# Fitting a nanobody to EIIAB-Man

A methionine at the end of a helix stands out in this site on EIIAB-Man, from an uncultured Clostridium species: all three binding loops (CDRs) of the starting nanobody gather around it.

Target sequence: MVSIIIATHGKLAEGLLDSLEFITGMKDNIRTLSLERSMDVTEYGRILSDTVKEMDDLSGVIVFTDLFLASPYNQAVLGYRNIGKDDKYYVVSGVNLPMLIEAVNLRAMGKDISEIVAEAVENGKEGIHNFMGEYGQSLSVS

Starting nanobody: QVQLQESGGGLVQAGGSLRLSCAASGNTFGFIPMGWYRQAPGKEREFVAAISWLGSTKYADSVKGRFTISRDNAKNTVYLQMNSLKPEDTAVYYCASLDGDYWGQGTQVTVSS

This is the structural model for those sequences.
């Protein structure tokens, strides 16, 4: 089973997992790692790397992070350097519920981790709508 | 608790088409993957097709290009459009959640030569 880690500043990871379980019933093989205000970033990165090693059963690990190039993302990327070339390790930024919903759906369907990541990213983007932006465009008369 | 009910099975000649429906009731047919399995007499149940909440699909090789799975989330319904049917497609078709918790009662599909 592909392993999922949600790694964010503060309690966002826990809230995302709570909502994901509420709407899908799926929480198996998913962990959260919150970067707390008092936590050293290097220690956070070590804990994240240890969590990846603990969860990986050869199906691979996806680390979903909150902000691109912020500490959870950067620490996840730094942990990649010692992954073997046959290991399946993916880091995704900008985590949201549509992304996580698709990831657990595709995992349950038995899709490969690379497909899960690609489709989760696309569905995370496609799940974001600005009503007034889209509605205003359809009402625009040139 | 989800309850699944298949419909649309029947007898059809080879080369024909059928459309199966699976209606879900209860509070949990939501953001989960759904699929179709089939079991021919004396054979093991086999995977046919699956669809994610957002529409991503997976098919068994034996049905690719002939079967199309779809879903209407507003109606809590999953469909299987079966075209170019062959005698070897004869089976009981089951709707299921791919988390493994829920199964329909099955609907018989019989393809005559």
């Amino acid at each position: 089973m592909v392993s999922i880690i949600i790694a964010t500043h503060g309690k966002l990871a826990e809230g995302l997992l709570d909502s994901l379980e509420f709407i899908t019933g799926m929480k198996d093989n998913i962990r959260t790692l919150s970067l707390e205000r008092s936590m050293d970033v290097t220690e956070y990165g070590r804990i994240l790397s240890d969590t990846v090693k603990e969860m990986d059963d050869l199906s691979g690990v996806i680390v979903f992070t909150d902000l691109f190039l912020a500490s959870p993302y950067n620490q996840a990327v730094l942990g990649y350097r010692n992954i073997g070339k046959d290991d399946k390790y993916y880091v995704v930024s900008g985590v949201n519920l549509p992304m996580l919903i698709e990831a657990v759906n595709l995992r349950a369907m038995g899709k490969d981790i690379s497909e899960i990541v690609a489709e989760a990213v696309e569905n995370g983007k496609e799940g974001i709508h600005n009503f007034m932006g889209e509605y205003g465009q359809s009402l625009s008369v040139s | 608790q989800v309850q699944l009910q298949e419909s649309g099975g029947g007898l059809v000649q080879a080369g024909g088409s059928l459309r199966l429906s699976c209606a879900a009731s209860g509070n949990t047919f939501g953001f989960i993957p759904m699929g179709w399995y089939r079991q021919a007499p004396g054979k093991e149940r086999e995977f046919v097709a699956a669809i994610s909440w957002l529409g991503s699909t997976k098919y068994a090789d034996s049905v690719k290009g002939r079967f199309t799975i779809s879903r209407d989330n507003a109606k809590n319904t999953v469909y299987l459009q079966m075209n170019s049917l062959k005698p070897e497609d004869t089976a009981v078709y089951y709707c299921a959640s791919l988390d493994g918790d829920y199964w329909g009662q099955g609907t018989q599909v019989t393809v005559s030569s």

Every structure and outcome here is a computed prediction, untested by experiment. Residues are numbered sequentially along each chain, not by an antibody scheme. All substitutions are in the binder, and each mutant is built from and compared with the best design so far, called the reference.

## 1. W to F at position 53

Binder W53, in CDR2, hydrogen-bonds through its backbone to target N105. Can F replace it without a loss of binding?

Yes, predicted binding holds steady, and the reference stays. F53 keeps the backbone bond, which does not use the side chain.

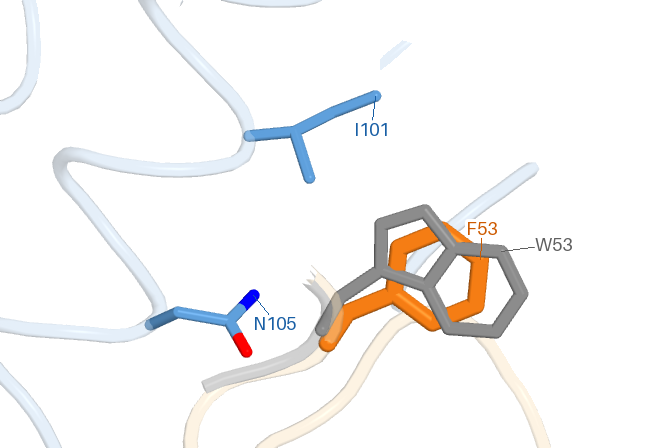
W to F at position 53 near target I101 and N105, with the old side chain gray, the new one orange and target residues blue. These views use one predicted model apiece and draw its polar contacts as dashes; the text counts only contacts that most of the models share.

## 2. F to L at position 31, T to F at position 57

Binder F31, in CDR1, rests against target I23 and I101, and its backbone bonds to target N105. The backbone of CDR2's T57 bonds to target K111. Are L31 and F57 tolerated together?

No, predicted affinity falls sharply. The mutant has no reliable placement on the target, and neither substitution can be blamed alone.

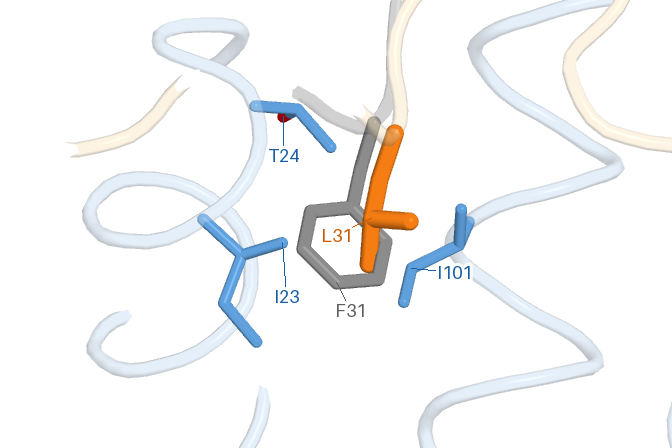
F to L at position 31, with target I23, T24 and I101.

## 3. W to L at position 53

Where does the mutant stand when L replaces binder W53, whose backbone bonds to target N105?

Far behind the reference in predicted binding, with no dependable bound arrangement. Since F is tolerated, an aromatic ring may support the loop's shape; the backbone contact alone cannot explain the difference.

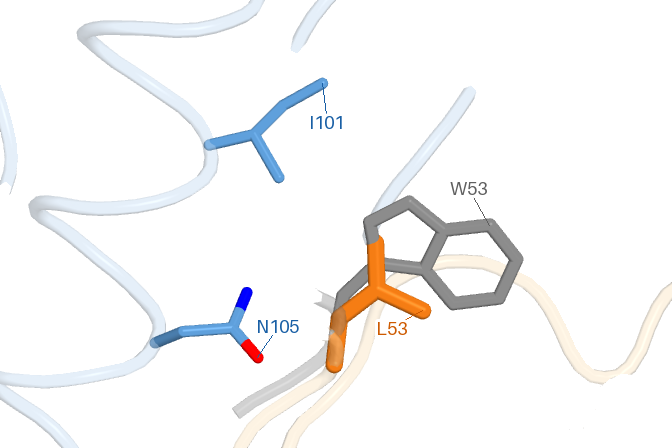
W to L at position 53, with target I101 and N105.

## 4. A to W at position 50

Binder A50, in CDR2, lies against target M109, the central methionine. Is W here a help, a hindrance or neither?

A major hindrance to predicted binding. No convincing complex emerges, probably because the large indole cannot fit where a methyl group sat.

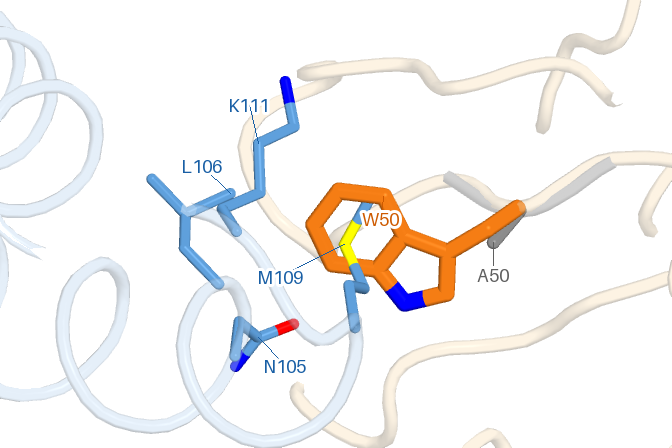
A to W at position 50, overlaid on the reference pose, with target N105, L106, M109 and K111.

## 5. F to R at position 31

The ring of binder F31 touches target I23 and I101. How well does the nanobody bind with R instead?

Less well than before, by prediction, and its placement is uncertain. A charged side chain is probably a poor partner for these nonpolar isoleucines.

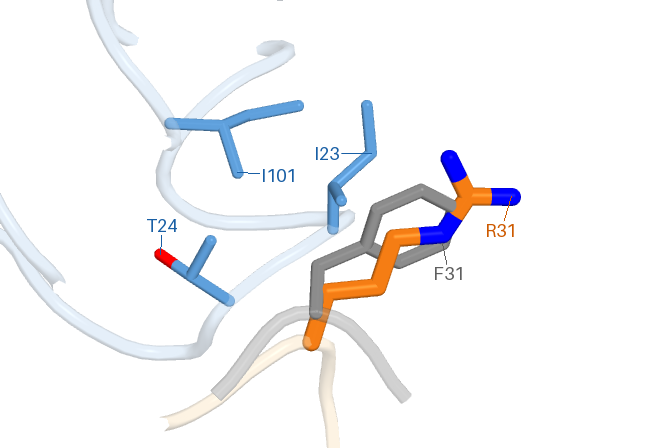
F to R at position 31, with target I23, T24 and I101.

## 6. L to M at position 54

Binder L54, in CDR2, leans on target E102 and N123. Is binding diminished with M here?

No, predicted binding is enhanced, and this mutant becomes the reference. M54 touches the same residues, while binder S56 trades its hydrogen bond to target E102 for one to K111. The unbranched, flexible methionine may settle more easily against the helices.

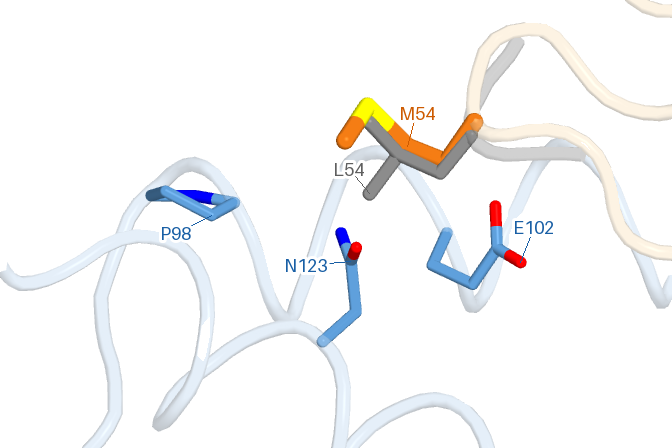
L to M at position 54, with target P98, E102 and N123.

## 7. S to W at position 52, S to Y at position 56

In CDR2, binder S52 hydrogen-bonds to target E102 and touches N105, while binder S56 bonds to target K111 and E119. Can W52 and Y56 go in without risk to binding?

No, binding is predicted to drop steeply, and no trustworthy pose remains. The large rings probably crowd this close approach to the target, though their effects cannot be separated.

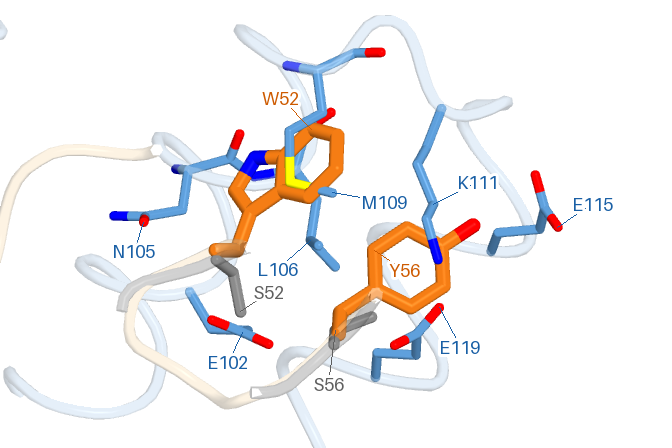
S to W at position 52 and S to Y at position 56, overlaid on the reference pose, with target E102, N105, L106, M109, K111, E115 and E119.

## 8. W to F at position 53, beside M54

Binder W53 still bonds to target N105 through its backbone. Is F tolerated now that its neighbor is methionine?

Yes, with predicted affinity about unchanged, so the reference keeps W. The backbone bond persists, again suggesting that either aromatic residue serves.

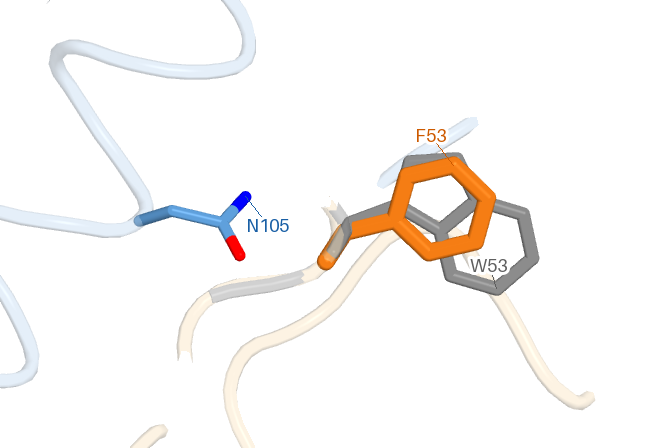
W to F at position 53, with target N105.

## 9. K to V at position 58

Binder K58, in CDR2, lies along target M109 and hydrogen-bonds to the target backbone at M109 and G110. Where does a V58 mutant stand?

Behind the reference in predicted binding. V58 still touches M109, but the hydrogen bonds vanish. Valine has no side-chain donor for the carbonyls at the helix end, which likely explains the loss.

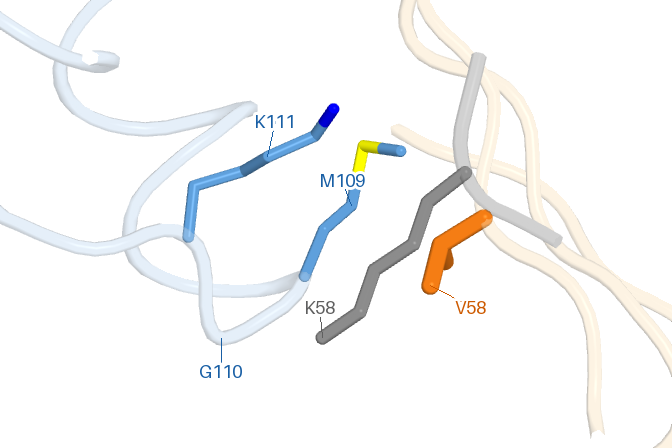
K to V at position 58, with target M109, G110 and K111.

## 10. S to T at position 56

Binder S56 hydrogen-bonds to target K111 and E119. What is the verdict on T: help, hindrance or neither?

A help to predicted binding, and T56 joins M54 in the reference. It now bonds to target E102 instead and touches target L106, while binder K58 gains contact with target K111. Threonine keeps a hydroxyl and adds a methyl group, which plausibly suits the nonpolar leucine.

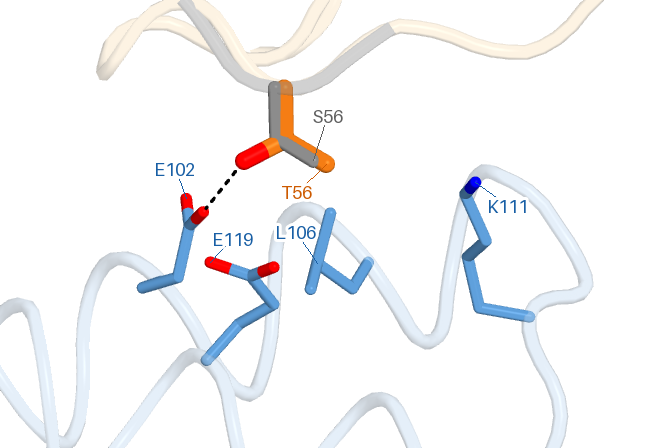
S to T at position 56, with target E102, L106, K111 and E119.

## 11. F to M at position 31, M to F at position 54

Binder F31 sits against target I23 and I101, its backbone now bonding to the I23 backbone as well as to N105. Binder M54 touches target P98, I101, E102 and N123. How well does the nanobody bind with M31 and F54?

Better than before, by prediction, and both substitutions enter the reference. M31 keeps the contacts of F31, and F54 keeps those of M54 except P98. These contacts do not explain the gain, and neither substitution can take the credit alone.

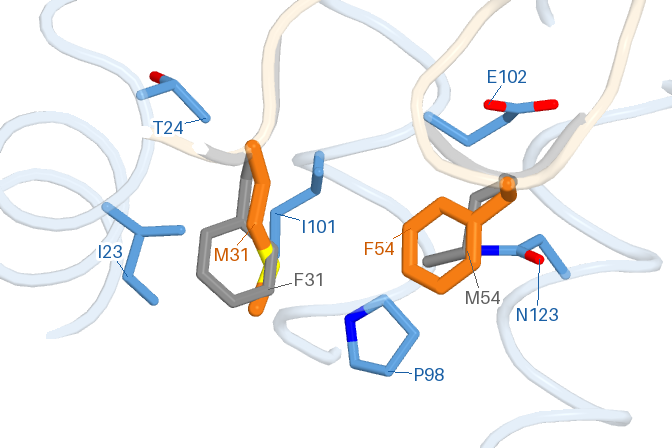
F to M at position 31 and M to F at position 54, with target I23, T24, P98, I101, E102 and N123.

## 12. S to I at position 52

Binder S52 bonds to target E102 and nestles against N105. Does I here diminish binding?

Yes, predicted binding is greatly diminished, and the mutant cannot be placed with confidence. Isoleucine lacks the hydroxyl and is probably too bulky.

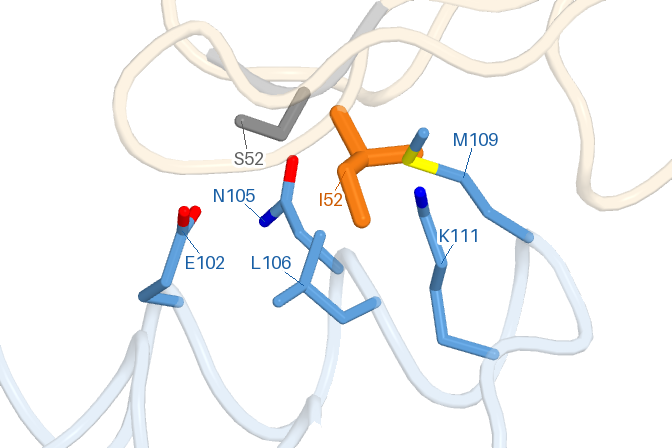
S to I at position 52, overlaid on the reference pose, with target E102, N105, L106, M109 and K111.

## 13. S to G at position 52

Can G safely replace binder S52, the partner of target E102 and N105?

No, binding is expected to drop, though less than with I. G52 loses the E102 bond and only grazes target N105 and M109, while binder T56 loses a contact with target E119. Glycine adds no bulk, so serine's side chain seems useful in itself.

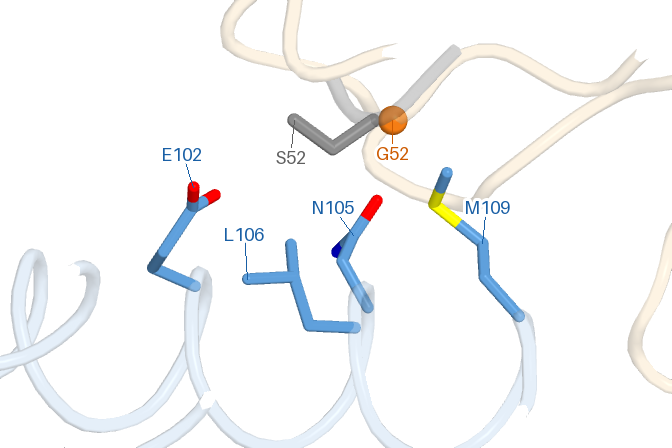
S to G at position 52, with target E102, N105, L106 and M109.

## 14. A to G at position 50

The methyl group of binder A50 meets target M109. Is G tolerated?

Yes, predicted affinity is about the same, and the reference keeps A. G50 hardly reaches M109. Given the result with W, staying small seems to matter more than this contact.

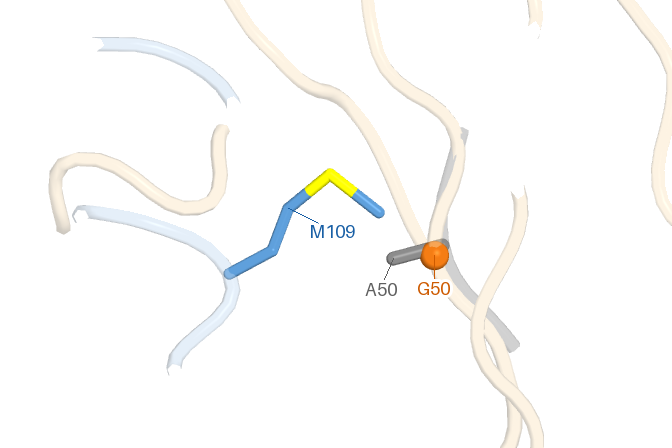
A to G at position 50, with target M109.

## 15. S to H at position 52

Where does the mutant stand when H replaces binder S52 against target E102 and N105?

Far behind the reference in predicted binding, with no credible pose. Histidine can form hydrogen bonds, so polarity alone appears insufficient; its ring probably does not fit.

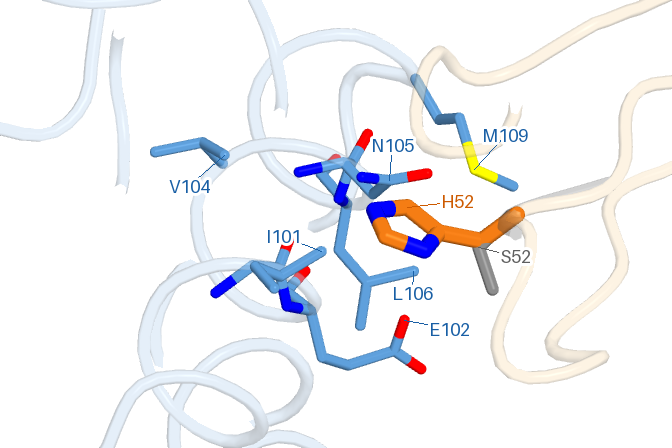
S to H at position 52, overlaid on the reference pose, with target I101, E102, V104, N105, L106 and M109.

## 16. K to R at position 58

Binder K58 now bonds to the backbone of target M109 and lies against target M109 and K111. Does R help, hinder or do neither?

Neither, really, for predicted binding, and the reference keeps K. R58 loses the K111 contact but retains the bond and packing with M109. Unlike valine, it is long and donates hydrogen bonds, which probably suffices.

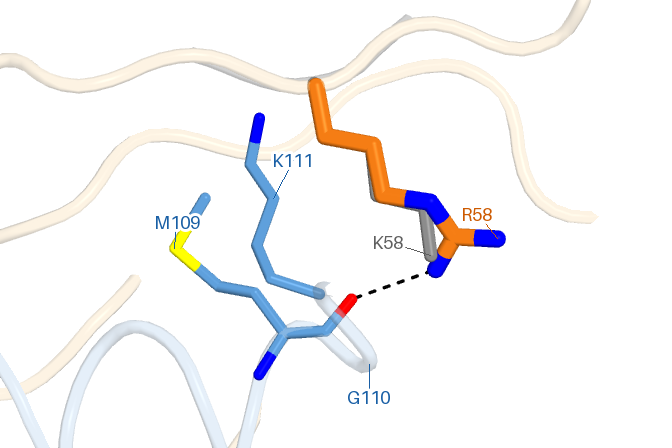
K to R at position 58, with target M109, G110 and K111.

## 17. D to E at position 101

Binder D101, in CDR3, makes no lasting contact with the target. How well does the nanobody bind with E here?

About as well as before, by prediction, so the reference stands. Binder E101 keeps the charge and likewise finds no steady partner on the target.

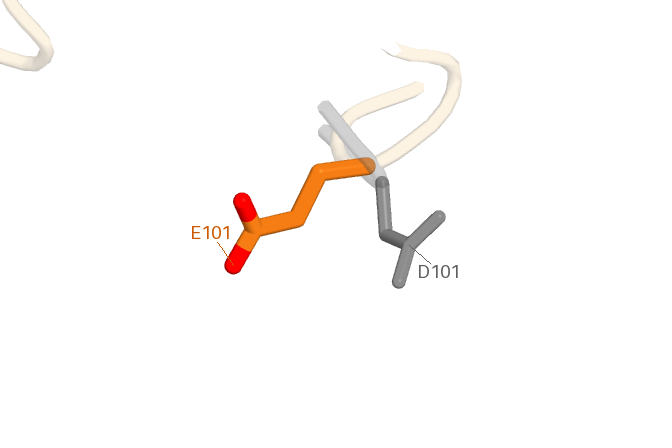
D to E at binder position 101, with no target residue near enough to be drawn.

## What the target wants

The best design carries F to M at position 31, L to F at position 54 and S to T at position 56. It is predicted to bind far better than the starting nanobody.

Final sequence: QVQLQESGGGLVQAGGSLRLSCAASGNTFGMIPMGWYRQAPGKEREFVAAISWFGTTKYADSVKGRFTISRDNAKNTVYLQMNSLKPEDTAVYYCASLDGDYWGQGTQVTVSS

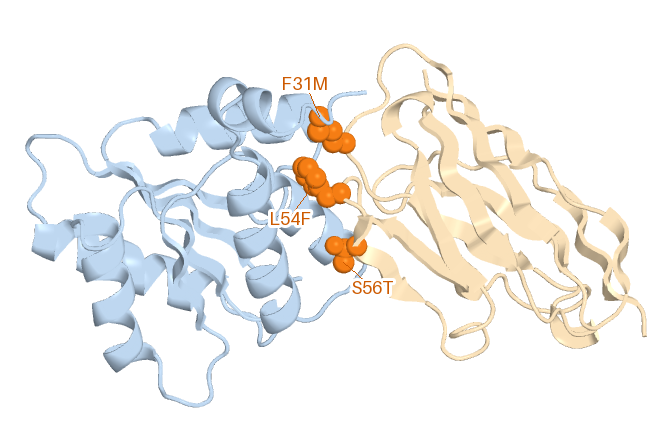
The final complex, with the target pale blue, the binder pale orange and side chains that differ from the start as orange spheres.

The predictions favor a binder whose CDR2 follows the target helix from I101 to M109. Binder S52 and T56 offer small hydroxyl-bearing side chains to target E102. Position 50 suits A or G beside target M109, which binder P33 and L98 also touch. Position 58 suits K or R, long enough to bond to the backbone at the helix end.

Larger side chains belong elsewhere. The predictions favor an aromatic W or F at binder position 53, and the nonpolar pairing of M31 and F54, which between them cover target I23, I101, E102 and N123.

They disfavor bulk at binder positions 50 and 52, loss of the hydroxyl at 52, leucine at 53, arginine at 31 and a short nonpolar side chain at 58.